Minibinder design against a DUF559 domain-containing protein

A surface rich in arginine is awkward to bind: its flexible, charged side chains are comfortable in water, and a binder must repay the cost of displacing that water. This site, on a DUF559 domain-containing protein from Eubacteriales, is mostly helical and mixes arginines with aromatic, amide and acidic side chains. All structures here are computed and all outcomes inferred from them, with nothing measured.

Target sequence: MPLPYNREKTIFARKLRNNATKQENHLWYDFLRTYPIKFERQKVIGEYIADFYSYSAHLVIELDGSQHYTDENIKYDSMRTKMIEKYDLDVVRFSNNDVDKSFEGVCKRIDLVVKQKIKQYKN

Starting binder, 75 residues: SEELYKEAQELVKQIREKFGDDVFVDVYESKIGPPDPENPSRPILDYDNDDGEEVDKYMPIEEIIEFLKKKLAEN

Folding the sequences together gives this model.
Amino acid sequence: MPLPYNREKTIFARKLRNNATKQENHLWYDFLRTYPIKFERQKVIGEYIADFYSYSAHLVIELDGSQHYTDENIKYDSMRTKMIEKYDLDVVRFSNNDVDKSFEGVCKRIDLVVKQKIKQYKN
Amino acid sequence: SEELYKEAQELVKQIREKFGDDVFVDVYESKIGPPDPENPSRPILDYDNDDGEEVDKYMPIEEIIEFLKKKLAEN
């Protein structure tokens, strides 16, 4: 059975994509979009907004300066604890400077983490 | 060309001003080569289709501009 369409969530997702940072677009279009393990961008997970999310890798990738919450009063430490405990997700963070100045390194780190996570869940 | 990418980006800006978040469209020039050498276009058109699903594809920049002009003229 398909999930009900939610126009408000669709509009909110478009707002996030329309306001993506240069670094978010660089990482998405130049790496994650075609990565063999599927990623989604601007994924709402509970009260948290993941910049990039992979179901298969149980992984969230965050870039500094991106909007991460549907409610700005949500504290980061509470969100991360909920991600690990409730959703079984790891969070990896990069700065916008990492993306701008060390893009190949960012991509290699993501690839390493994804491969480790995939191996972990095959066991 | 760079001139055509600037035109496409201006059209995207106009679409966002006209339709707000009721529409999603974006154009990106990938610095990484296309995945298929027989289709060497590097521009990416990314948009929500009429069913609300996000679709992206490589397209020649001239075709992207035509798509954007048509989208801007809607409603």

Each step mutates the template, meaning the best design so far. Mutations always refer to the binder.

The first step combines D22Y and E54H. Loop residue Asp22 makes a backbone hydrogen bond to target Arg14, and Glu54, on strand 3, forms salt bridges with target Arg17 and Arg41. Predicted affinity decreases relative to the template. Tyr22 keeps the backbone bond and reaches target Ile11, while His54 rests against Arg17 and hydrogen-bonds to Arg41. Removing acids near arginines may be costly, but neither mutation is tested alone.

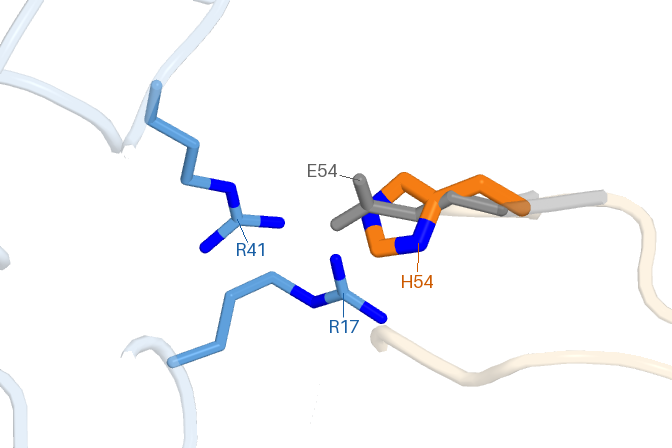
E54H beside target Arg17 and Arg41, with the old side chain gray, the new one orange and target residues blue. In every panel, a dashed line is a polar contact in that particular model; the text counts only contacts that most of the models share.

D46E lengthens an acid on strand 2 that touches and hydrogen-bonds to target Tyr29 and pairs with target Arg41. We'd expect binding to be far weaker than the template's. The variant has no reliable docked position. Since charge is unchanged, the extra methylene probably pushes the carboxylate out of place.

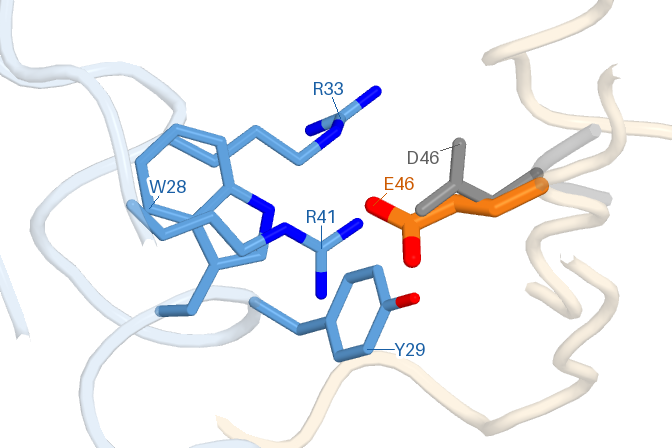
D46E overlaid on the template's pose, with target Trp28, Tyr29, Arg33 and Arg41.

Y28L and D56E come together. Tyr28, on strand 1, lies against target Asn25, Tyr29 and Asp30, hydrogen-bonding to the last; Asp56, on strand 3, pairs with target Arg33. The prediction reads as a large loss for binding. The complex is too uncertain to give contacts, and either the lost ring or the longer acid could be responsible.

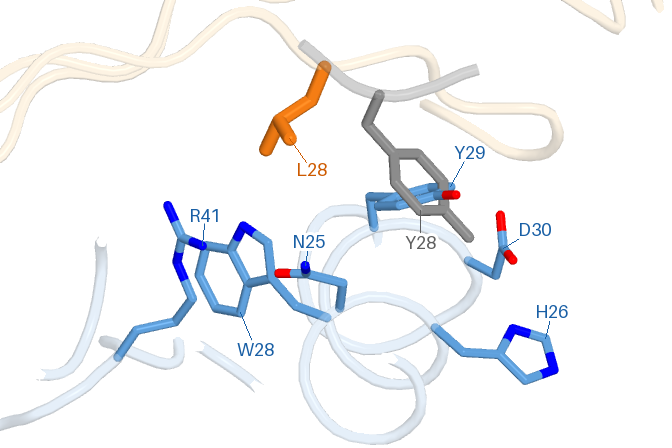
Y28L with target Asn25, His26, Trp28, Tyr29, Asp30 and Arg41.

D56Q replaces the same partner of target Arg33 with a neutral amide. This variant is predicted to bind worse and is dropped. Its placement is also uncertain. Glutamine is longer and cannot form a salt bridge, so Arg33 may prefer a short acid.

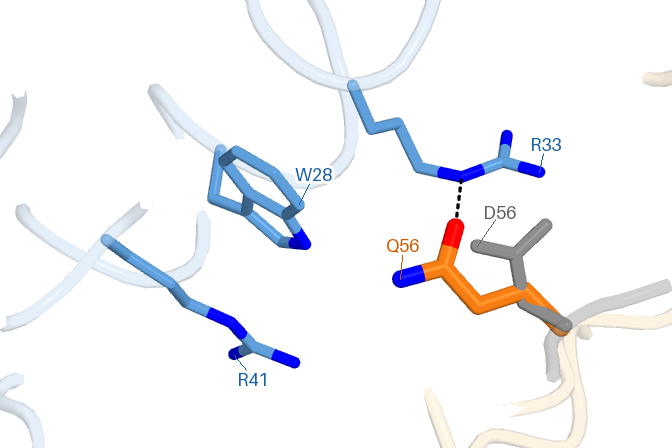
D56Q with target Trp28, Arg33 and Arg41.

Y28N changes only the ring that spans target Asn25, Tyr29 and Asp30. The modelled interaction loses much strength against the template. No dependable binding mode emerges. Asparagine can hydrogen-bond, but presumably lacks the reach and broad face of tyrosine.

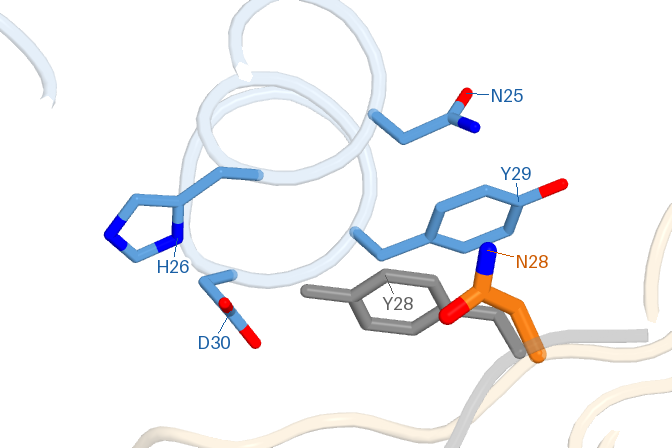
Y28N with target Asn25, His26, Tyr29 and Asp30.

F24D and V25S alter neighbors on strand 1, where Phe24 lies against target Arg14 and Arg17 and Val25 grazes target Asn18. Afterward, the binder is expected to show a large loss in affinity. Its position on the target is unresolved. Removing hydrophobic side chains could cost both interface packing and strand stability.

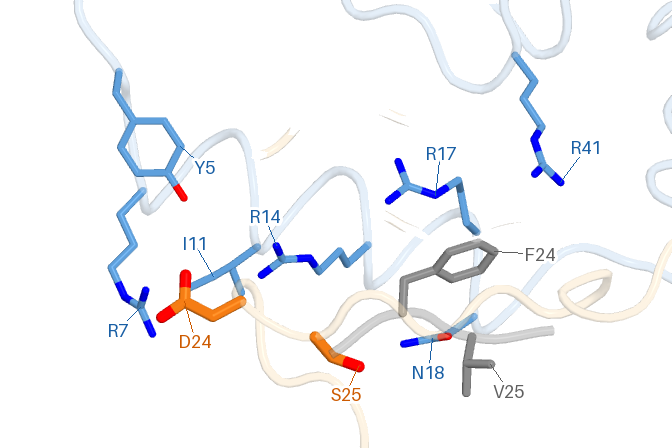
F24D and V25S overlaid on the template's pose, near target Arg14, Arg17, Asn18 and Arg41.

V25I adds a methyl group to the valine that skims target Asn18. Predicted affinity increases, and this variant becomes the template. Ile25 still hardly meets the target. Elsewhere, binder Asp26 settles against target Tyr29 and binder Asp21 loses its hydrogen bond to Asn18. The benefit may be indirect, through better packing within the binder.

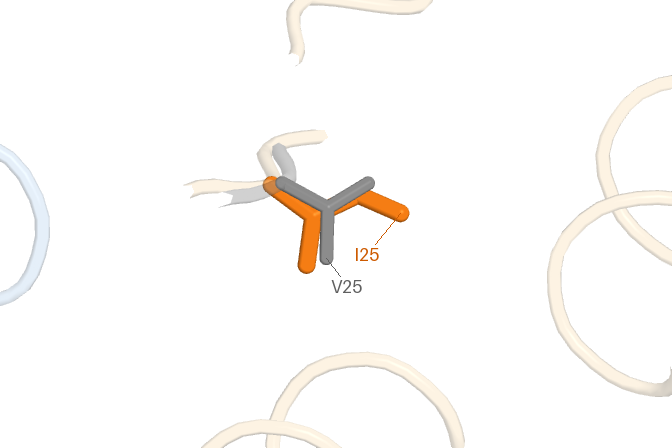
V25I, with no target residue close enough to be drawn.

D26N and E54N turn acids into amides. Asp26, on strand 1, touches and hydrogen-bonds to target Tyr29; Glu54 pairs with target Arg17 and Arg41. We'd expect stronger binding than the template's, so both mutations are carried forward. Asn26 keeps the hydrogen bond, Asn54 hydrogen-bonds to Arg41, and binder Phe24 gains contact with target Asn18. Trimming negative charge may ease crowding among the binder's acids. Either mutation could supply the gain, but the salt bridges of Glu54 appear dispensable.

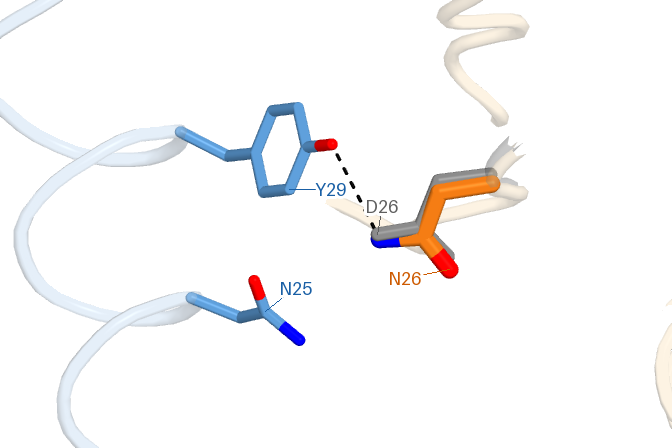
D26N with target Asn25 and Tyr29.

G33P, in a loop, and E66A, in helix 2, replace residues with no lasting target contact. The prediction is a gain for binding, and both join the template. Neither new residue engages the target. Binder Asp21 and Lys31 gain backbone hydrogen bonds to target Arg14 and Asp30, respectively, and Asn26 leans on target Tyr29, while binder Tyr28 and Tyr58 lose hydrogen bonds to target His26 and Arg33. Proline may stiffen the loop and alanine may steady the helix, though their effects are not separated.

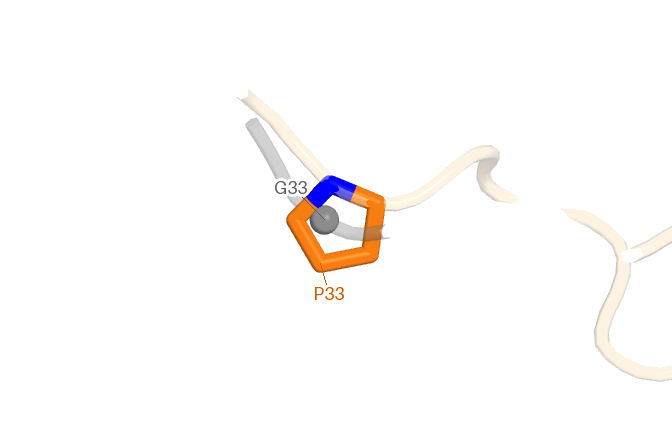
G33P, with no target residue near enough to show.

V23Q and N26D both sit on strand 1. Val23 makes a backbone hydrogen bond to target Asn18, and Asn26 touches and hydrogen-bonds to target Tyr29. The variant is predicted to bind worse and is set aside. The new residues keep those contacts, but binder Asp50 loses its salt bridge with target Arg14 and binder Arg16 gains contact with Asn18. The restored charge or the loss of strand-favoring valine may matter; the contacts do not settle it.

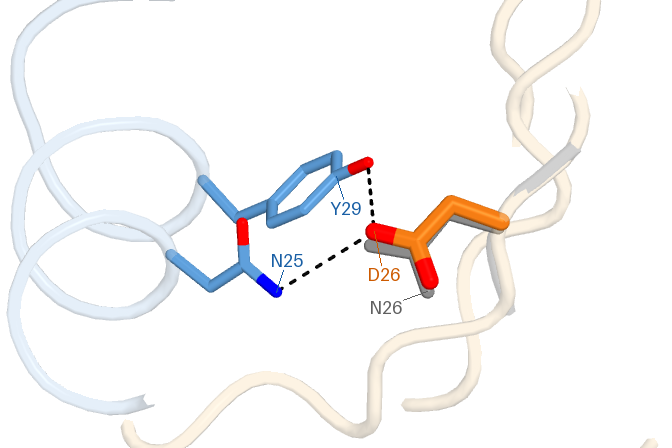
N26D with target Asn25 and Tyr29.

D46I puts a hydrophobic side chain where aspartate links target Tyr29 and Arg41. The computed interaction is far weaker than the template's. Ile46 touches Tyr29 but offers no hydrogen bond or salt bridge, and binder Phe24 loses contact with Arg41. Taken with D46E, this suggests that the position needs both the charge and the short reach of aspartate.

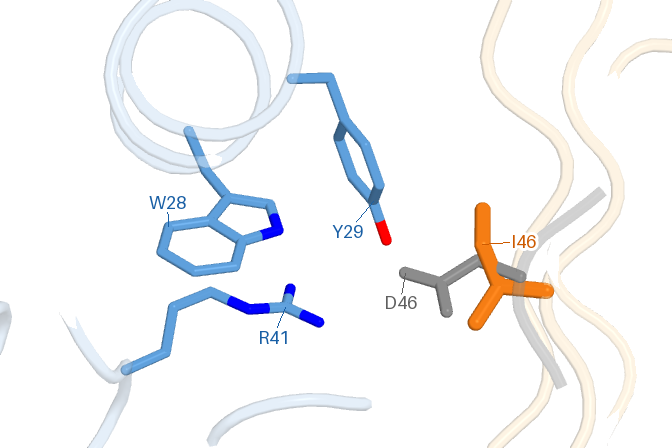
D46I with target Trp28, Tyr29 and Arg41.

Y28V is paired with I44L. Tyr28 now covers target Asn25, His26, Tyr29 and Asp30, while Ile44, on strand 2, rests against target Tyr29 and Arg33. The binder is expected to lose affinity relative to the template. Leu44 keeps the isoleucine's partners, but Val28 reaches only Tyr29, and binder Ile25 loses a backbone hydrogen bond to target Asn18. The missing ring is a plausible cause, given Y28N, although leucine may contribute.

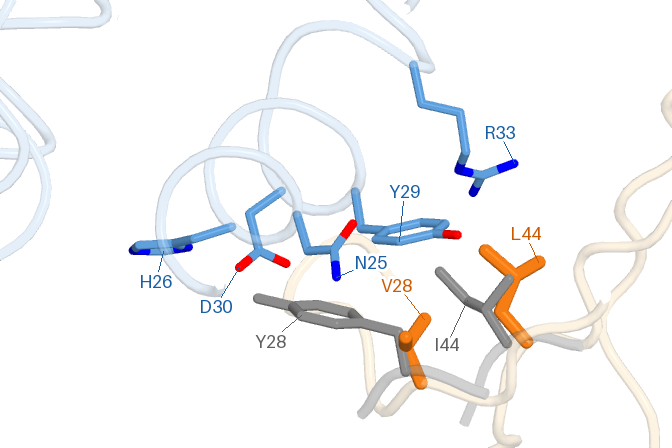
Y28V and I44L with target Asn25, His26, Tyr29, Asp30 and Arg33.

I44Q makes the hydrophobic contact with target Tyr29 and Arg33 polar. Predicted affinity decreases. Gln44 still touches Tyr29 and hydrogen-bonds to its backbone and to Arg33, while binder Ser30 loses its hydrogen bond to target Asp30. The new bonds probably fail to repay the cost of stripping water from an amide.

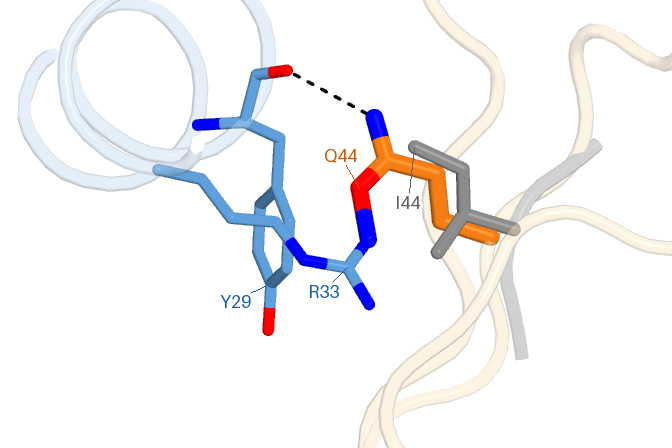
I44Q with target Tyr29 and Arg33.

F24I comes with N26D. Phe24 is surrounded by target Arg14, Arg17, Asn18 and Arg41, and Asn26 hydrogen-bonds to target Tyr29. We'd expect far weaker binding than the template's. The binder has no trustworthy placement. N26D appeared earlier in a milder loss, so suspicion falls on isoleucine, which lacks a flat aromatic face for the arginines.

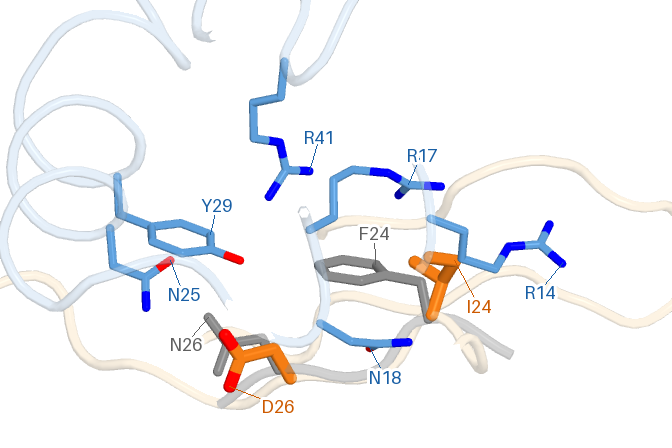
F24I and N26D overlaid on the template's pose, with target Arg14, Arg17, Asn18, Asn25, Tyr29 and Arg41.

F24Y and N26S add a hydroxyl to the ring among the arginines and shorten the partner of target Tyr29. This is a large predicted loss for binding. Tyr24 keeps the ring's contacts and adds hydrogen bonds to target Tyr29 and Arg41; Ser26 hydrogen-bonds to Tyr29 but no longer packs against it. The contacts do not explain so large a drop, though the added hydroxyl might intrude on the partners of binder Asp46.

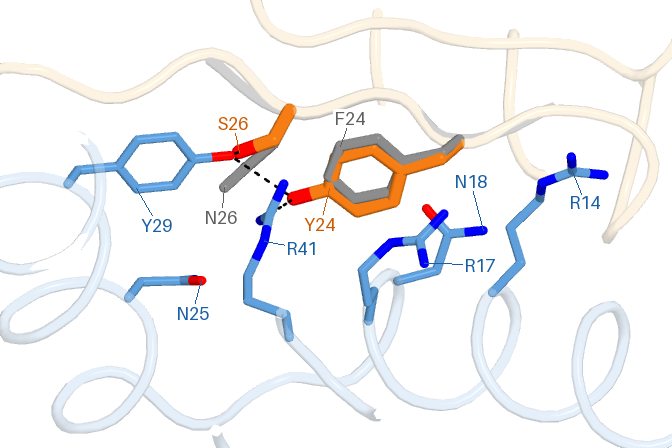
F24Y and N26S with target Arg14, Arg17, Asn18, Asn25, Tyr29 and Arg41.

V23Q and F24D change the valine whose backbone binds target Asn18 and the ring beside it, which meets target Arg14, Arg17, Asn18 and Arg41. The variant is predicted to bind far worse and is dropped. Gln23 keeps the backbone bond, but Asp24 makes only a salt bridge with Arg17. Binder Asp21 and Asp22 lose their backbone bonds to Arg14, as does Ile25 to Asn18. Charge seems a poor substitute for the ring, although V23Q may share the blame.

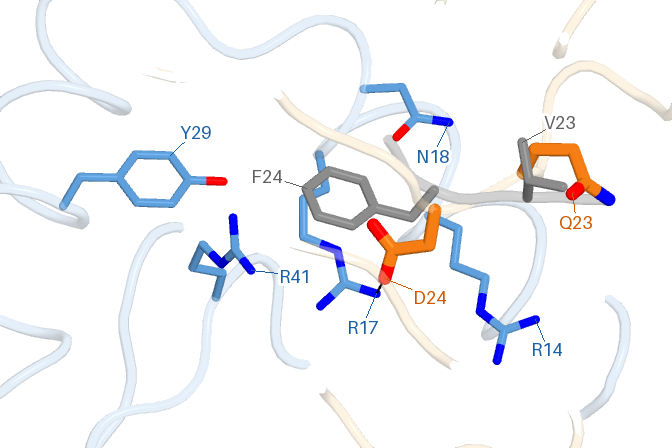
F24D and V23Q with target Arg14, Arg17, Asn18, Tyr29 and Arg41.

K31E and D51E alter loop residues. Lys31 touches target Asp30 and hydrogen-bonds to it through the backbone; Asp51 has no persistent target contact. The modelled interaction keeps about the strength of the template, which stays unchanged. Glu31 preserves the contacts despite bringing like charges close, and Glu51 remains unengaged. A backbone bond probably depends little on the side chain.

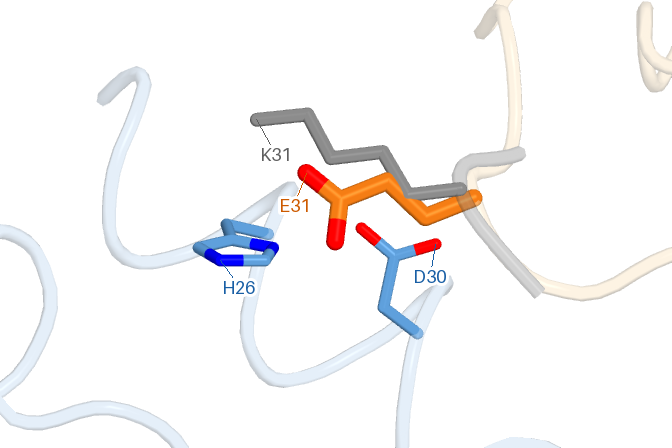
K31E with target His26 and Asp30.

The best design overall carries V25I, D26N, G33P, E54N and E66A. It is predicted to bind far better than the start, with a confidently modelled interface.

Final binder: SEELYKEAQELVKQIREKFGDDVFINVYESKIPPPDPENPSRPILDYDNDDGENVDKYMPIEEIIAFLKKKLAEN

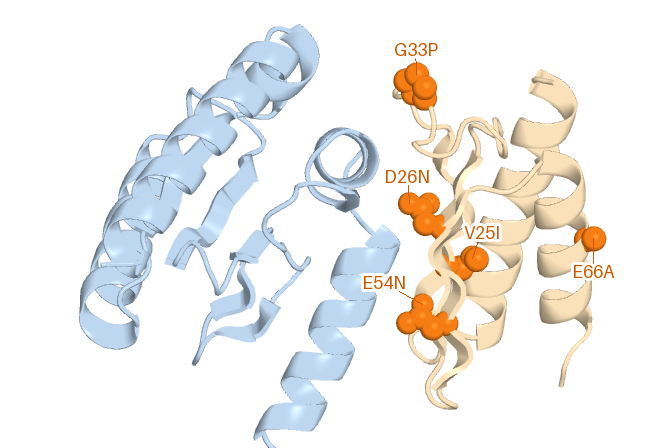
The whole final complex, with the target pale blue, the binder pale orange and side chains that differ from the start as orange spheres.

The predictions favor a binder with aromatic rings and short, well-placed acids. Phe24 suits the cluster of target Arg14, Arg17, Asn18 and Arg41, although every replacement came with another mutation. Tyr28 covers target Asn25, His26, Tyr29 and Asp30. Aspartate is preferred at binder position 46, for target Tyr29 and Arg41, and at 56, for target Arg33, with hydrophobic Ile44 against Tyr29 and Arg33. Backbone hydrogen bonds to target Arg14, Asn18 and Asp30 support these contacts, as do salt bridges from binder Asp48 and Asp50, which were never varied.

The predictions also favor isoleucine at binder position 25 and, as pairs, asparagines at 26 and 54 and Pro33 with Ala66, so positions with little target contact deserve attention. They argue against shrinking the rings, lengthening or neutralizing Asp46 and Asp56, and trading hydrophobic packing for extra hydrogen bonds.